Side-chain replacements in a nanobody against a cupin barrel protein

The target was the Cupin 2 conserved barrel domain-containing protein from Alteromonadales.

Target sequence: MPCNQLNKGLGRFGIKYLAVLLAMFVSVSGAKPKLGSKEILLDNDKVQIVRLSYPVGTESGMHKLDYANRAVYFVKGGKLELVYADPQKASMVLVVEDGAASLQLAVEHNVKNIGDTEIVIIETEIK

Starting nanobody, numbered sequentially along the chain: DVQLQASGGGSVQAGGSLRLSCVASQNILSYYEAGWYRQVPGSQRERVALIGPAARMIAGSVEGRFTISRDNAKNSIYLQMNNLKPEDSAVYYCRAKLGGPYWGQGTQVTVSS

Predicted complex (target, then binder):
Amino acid sequence: MPCNQLNKGLGRFGIKYLAVLLAMFVSVSGAKPKLGSKEILLDNDKVQIVRLSYPVGTESGMHKLDYANRAVYFVKGGKLELVYADPQKASMVLVVEDGAASLQLAVEHNVKNIGDTEIVIIETEIK
Amino acid sequence: DVQLQASGGGSVQAGGSLRLSCVASQNILSYYEAGWYRQVPGSQRERVALIGPAARMIAGSVEGRFTISRDNAKNSIYLQMNNLKPEDSAVYYCRAKLGGPYWGQGTQVTVSS
């Protein structure tokens, strides 16, 4: 039964690490970031297509992208900031028009909508 | 074959301004990603500013101080650098991507305090 084995592992070591991480994040942040949304439009063995929606002041959260080819299309452009997990790597500020298309940067980052309008992206990951 | 020529570097005191220019040997800059990178000795080239057909990108460390622009009639891109700081001192390279990346020769920017 997986629950008994999970309880043993989680009870001795997993809970201790989780509690320390939660305490550190709560004391550092004080507030939760506002997140955008992701809607899966198509997902098969060849591609995944998603709609990403970033209302004003929202962000993606820190995440790592695969090395696979990824194309993005801005249904609604705007001003956004890419903040990288590597603290020595300077962030990048993008100003993007509606209808812009690009191949993706494949690094771990957080996408923040720092403009005054909603940003909407269609993202295609080619498996 | 695409050749890129960068110019406009020089020495300036902190708070000063410089304008870098990059001209391509072919009329292609309007269609492709182009921009500026900089390098200090012992480091990798870092992106400073990029411009494409429908987007531009600028490093957060220079946002508000540096502006990238393009003049399609002159097949040129520009980097306007205002309020320069000593940490902006570097060799600046223009780059255009057409199949593989094409690099111009660098132009030195030196900012003294």

All structures here were computed rather than measured, as was every gain, loss or lack of change in binding.

1. R56W+M57R was predicted to bind worse than the starting design. In the binder's CDR2, R56 had formed a backbone hydrogen bond with target V95 and rested against its side chain, while M57 had lain against target M92 and L94. The variant could not be placed reliably on the target. A charge facing those nonpolar residues may have been costly, but the bulky tryptophan could also have contributed. The starting design remained the running best.

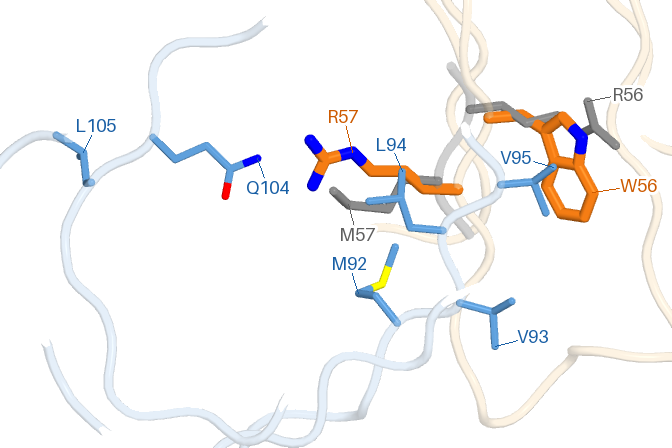
M57R and R56W near target M92, L94 and V95, with old side chains in gray, new ones in orange and target residues in blue. The close-ups each come from a single predicted structure, whose polar contacts are dashed; the description keeps to bonds found in a majority of the models.

2. R56G gave a large predicted loss, again with no dependable binding arrangement. Glycine can still form backbone hydrogen bonds, but it is unusually flexible and a poor strand former. It may have loosened the stretch of binder that paired with target V95.

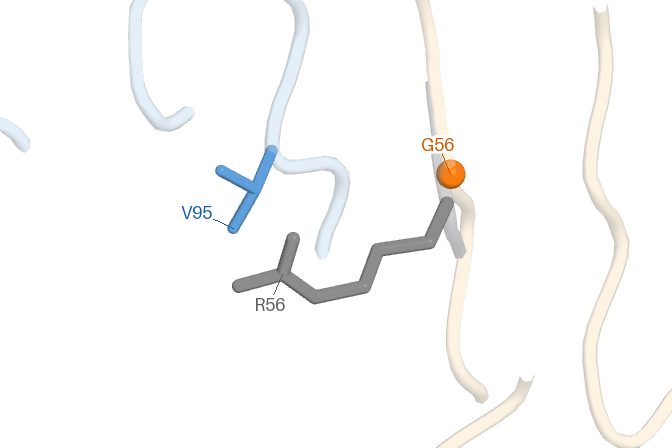
R56G beside target V95.

3. R56I+A59Y came out far behind in the prediction, and its position on the target was uncertain. Besides changing the binder residue opposite target V95, it put a large ring in place of the CDR2 alanine that had touched target M92. Crowding there was plausible, though neither replacement was tested alone.

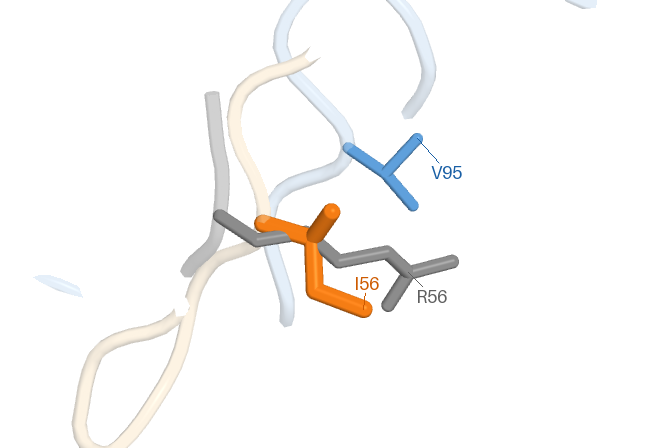
R56I beside target V95.

4. A54G was predicted to boost binding and became the running best. This CDR2 position kept its backbone hydrogen bond with target E97 but gave up its contact with target A100. Losing a contact did not explain the gain. Possibly glycine, which can adopt backbone angles that strain other residues, let the loop settle more comfortably.

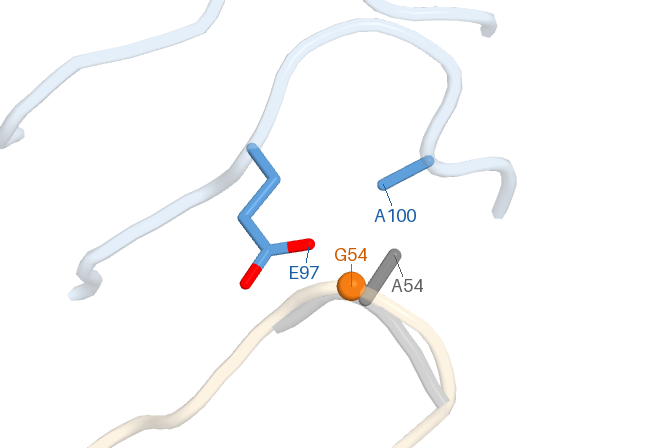
A54G near target E97 and A100.

5. With G54Y+M57D, predicted affinity was far lower, and no convincing complex emerged. Tyrosine added bulk where the binder's backbone had met target E97, and aspartate replaced the methionine against target M92 and L94. Burying a carboxylate among nonpolar groups means stripping away its water with little compensation, so either replacement could have done harm.

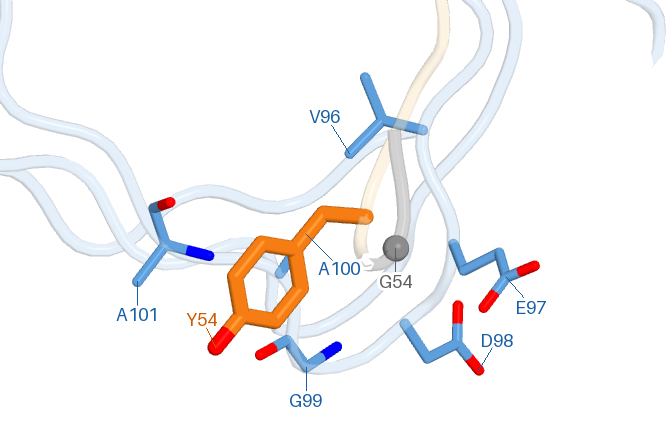
G54Y laid onto the earlier design's pose, near target V96, E97 and A100.

6. R56P+I58L was predicted to diminish binding sharply, leaving the binder without a well-defined placement. Both CDR2 positions had made backbone hydrogen bonds, R56 with target V95 and I58 with target V93. Proline lacks an amide hydrogen and fits poorly in paired strands. That made it the likelier cause, although its effect was not separated from the leucine's.

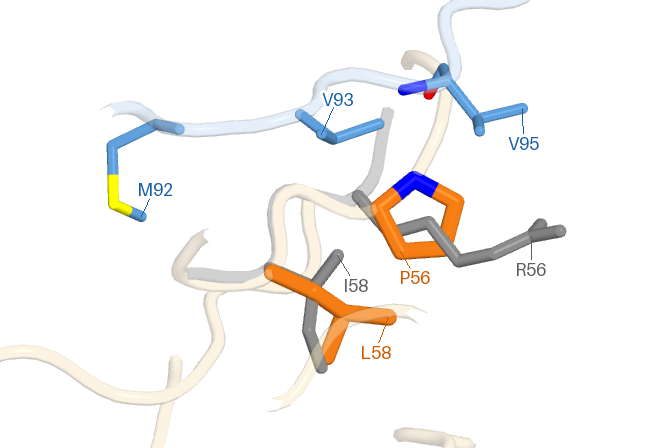
R56P and I58L laid onto the earlier design's pose, near target M92, V93 and V95.

7. P53L+G54N+A55M left predicted binding about the same. In CDR2, P53 had only grazed target A100, and leucine found no lasting contact. N54 kept the backbone bond to target E97 and leaned against E97 and A100, while M55 added target S102 to the existing contact with V96. The extra contact brought no net benefit, and A54G remained the running best.

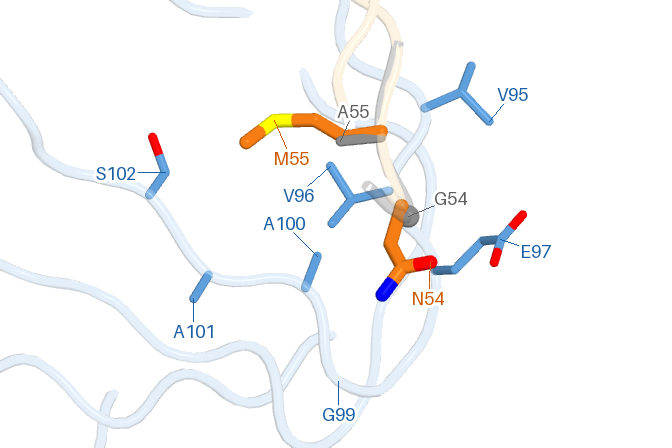
G54N and A55M near target V96, E97, A100 and S102.

8. A55R was neutral in the prediction and was not kept. Alanine had touched target V96, and arginine reached target L94 as well. Its hydrocarbon stem can lie along nonpolar residues while the charged tip stays in water, which may explain why it was tolerated.

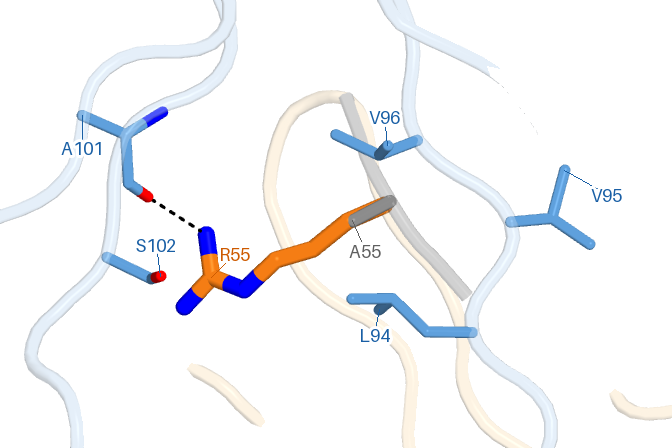
A55R near target L94 and V96.

9. A55F+I58Y came out ahead in the prediction and became the running best, with A54G retained. Binder F55 covered target L94 as well as V96, a natural match of an aromatic ring to aliphatic side chains. Y58 preserved the backbone bond to target V93, while binder R56 stopped resting against target V95. Arginine at 55 had reached the same residues without a gain, so reach alone was not an explanation, and the credit belonged to the pair.

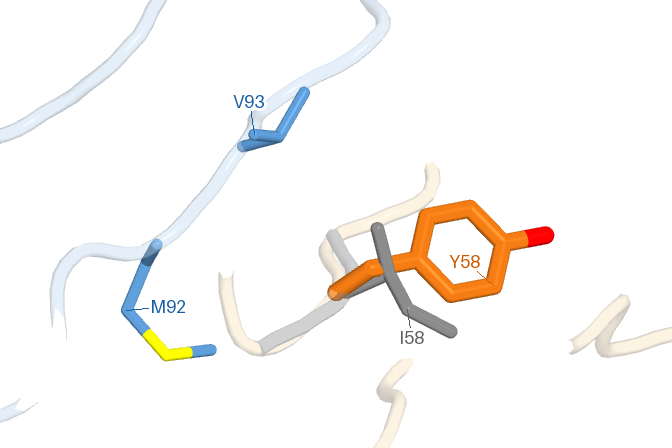
I58Y near target M92 and V93.

10. F55Y+R56Q made no appreciable difference to predicted affinity and was not carried forward. Tyrosine lay against target L94 and V96 as phenylalanine had, and glutamine maintained the backbone bond to target V95. In this background, the positive charge at binder position 56 appeared dispensable.

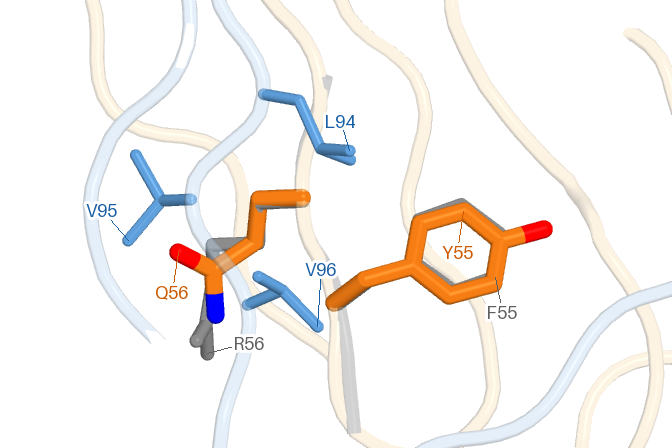
F55Y and R56Q near target L94, V95 and V96.

11. R56T was predicted to bind about as well as the running best, which stayed unchanged. Threonine suits strands, and the backbone bond to target V95 persisted. Together with the glycine result, this suggested that the position needed a stable backbone more than a long side chain, although those replacements were made in different backgrounds.

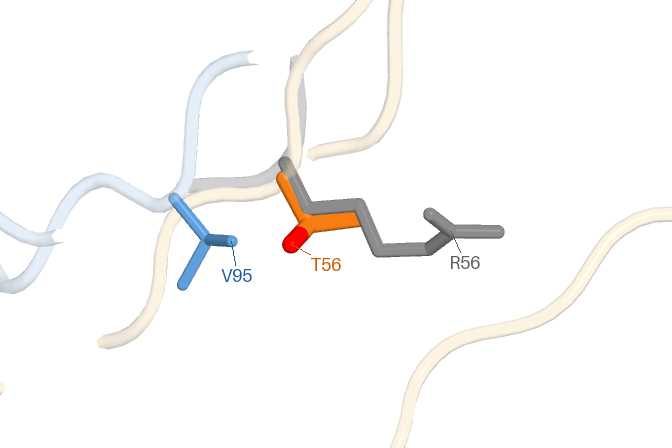
R56T beside target V95.

12. G54L+F55Y came out level in the prediction and was set aside. Binder L54 kept the bond to target E97 and touched target E97, G99 and A100, whereas Y55 held on to target V96 but lost L94. The replacements may have offset each other, or neither may have mattered much.

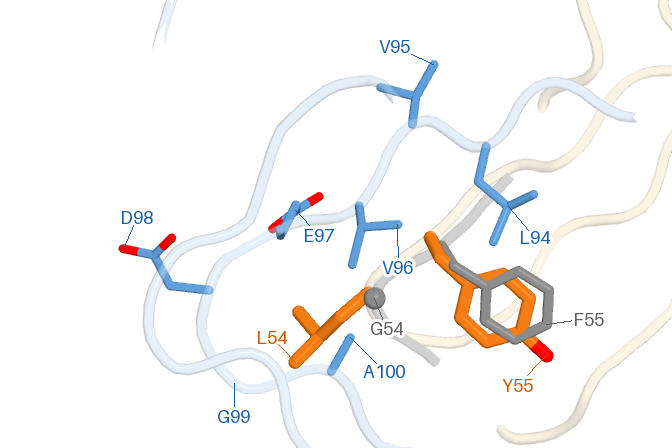
G54L and F55Y near target L94, V96, E97, G99 and A100.

13. F55L brought neither a predicted gain nor a loss, so F55 stayed. The smaller leucine still met target V96 but no longer reached L94. Neither an aromatic ring nor the L94 contact therefore seemed essential at this binder position.

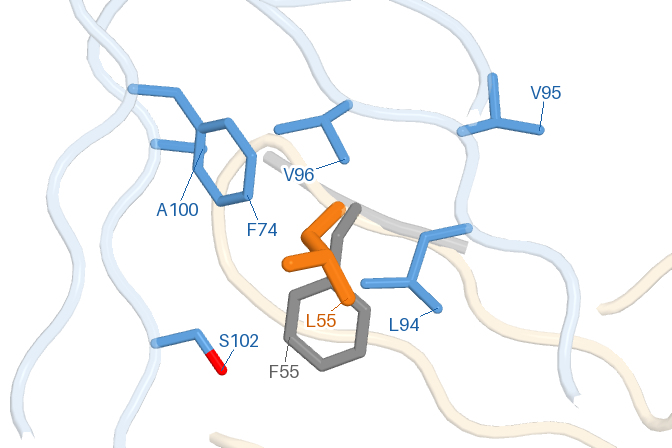
F55L near target L94 and V96.

14. G54F lowered predicted affinity. The backbone bond to target E97 survived and the ring touched target E97 and A100, but neighboring binder F55 lost its contact with target L94. Because that contact had also vanished in neutral variants, it was an insufficient explanation. A rigid ring may have been harder for the loop to accommodate than asparagine or leucine.

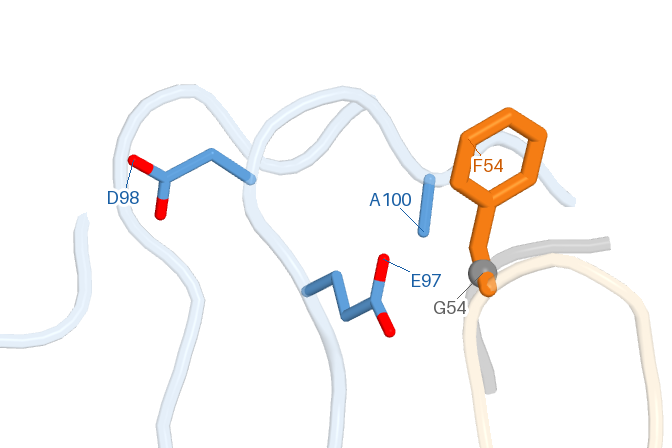
G54F near target E97 and A100.

15. M57F produced a predicted loss. Phenylalanine kept methionine's contacts with target M92 and L94 and added target L82, while binder Y58 began to touch target V95. The broader contact did not account for the outcome. Perhaps this nonpolar patch fitted an adaptable aliphatic chain better than a flat ring.

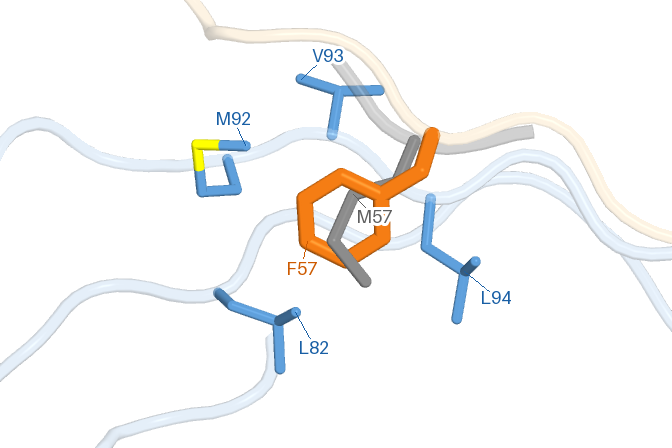
M57F near target L82, M92 and L94.

16. M57L+L98A+G99R was predicted to bind better and became the running best. Binder L57 lay against target M92 and L94, as methionine had. Leucine is similarly nonpolar and has less flexibility to lose on binding, which may have helped. Binder positions 98 and 99, in CDR3, made no persistent target contact before or after, but indirect effects were possible, so the gain could not be assigned to M57L alone.

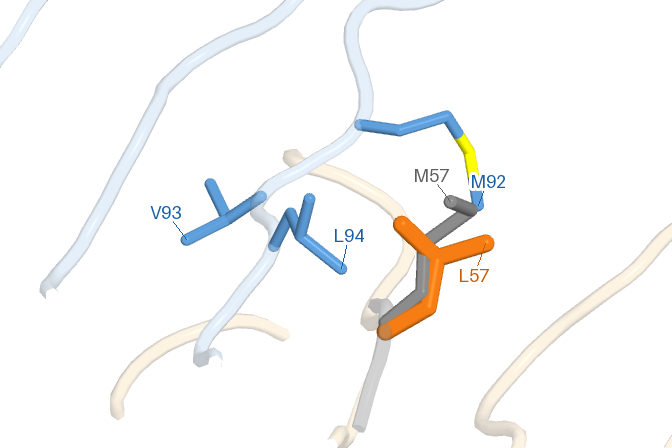
M57L near target M92, V93 and L94.

The best design overall carried A54G+A55F+M57L+I58Y+L98A+G99R. It was predicted to bind far better than the starting design, and its interface was modelled with confidence.

Final sequence: DVQLQASGGGSVQAGGSLRLSCVASQNILSYYEAGWYRQVPGSQRERVALIGPGFRLYAGSVEGRFTISRDNAKNSIYLQMNNLKPEDSAVYYCRAKARGPYWGQGTQVTVSS

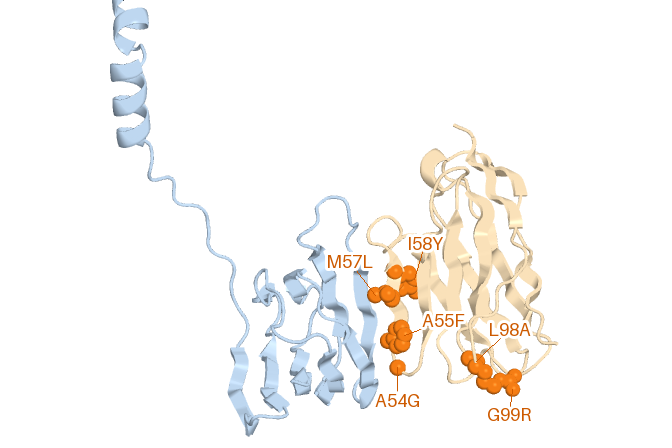
The whole final complex, with the target in pale blue, the binder in pale orange and side chains that differ from the start as orange spheres.

Against this target, the predictions favor a binder that runs alongside an exposed strand. Binder G54, R56, Y58 and framework G60 made backbone hydrogen bonds with target E97, V95, V93 and S91, respectively. Between them, binder F55 and L57 covered the nonpolar side chains of target M92, L94 and V96. The framework added a salt bridge from E63 to target K79, along with contacts from E63 to target V93 and from R47 to target M92, although these binder positions were never varied.

The favored side chains are glycine at binder position 54 and a nonpolar, nonaromatic residue such as leucine or methionine at 57. Phenylalanine at 55 and tyrosine at 58 helped as a pair, though 55 also accepted leucine or tyrosine. Position 56 accepted arginine, glutamine or threonine. The predictions argue against glycine at 56 and phenylalanine at 54 or 57. Tyrosine at 54 or 59, proline, tryptophan or isoleucine at 56, leucine at 58 and a charge at 57 also warrant caution, although each appeared only in a paired replacement. Added contact alone was a poor guide to predicted affinity, so the backbone pairing is the first thing to preserve.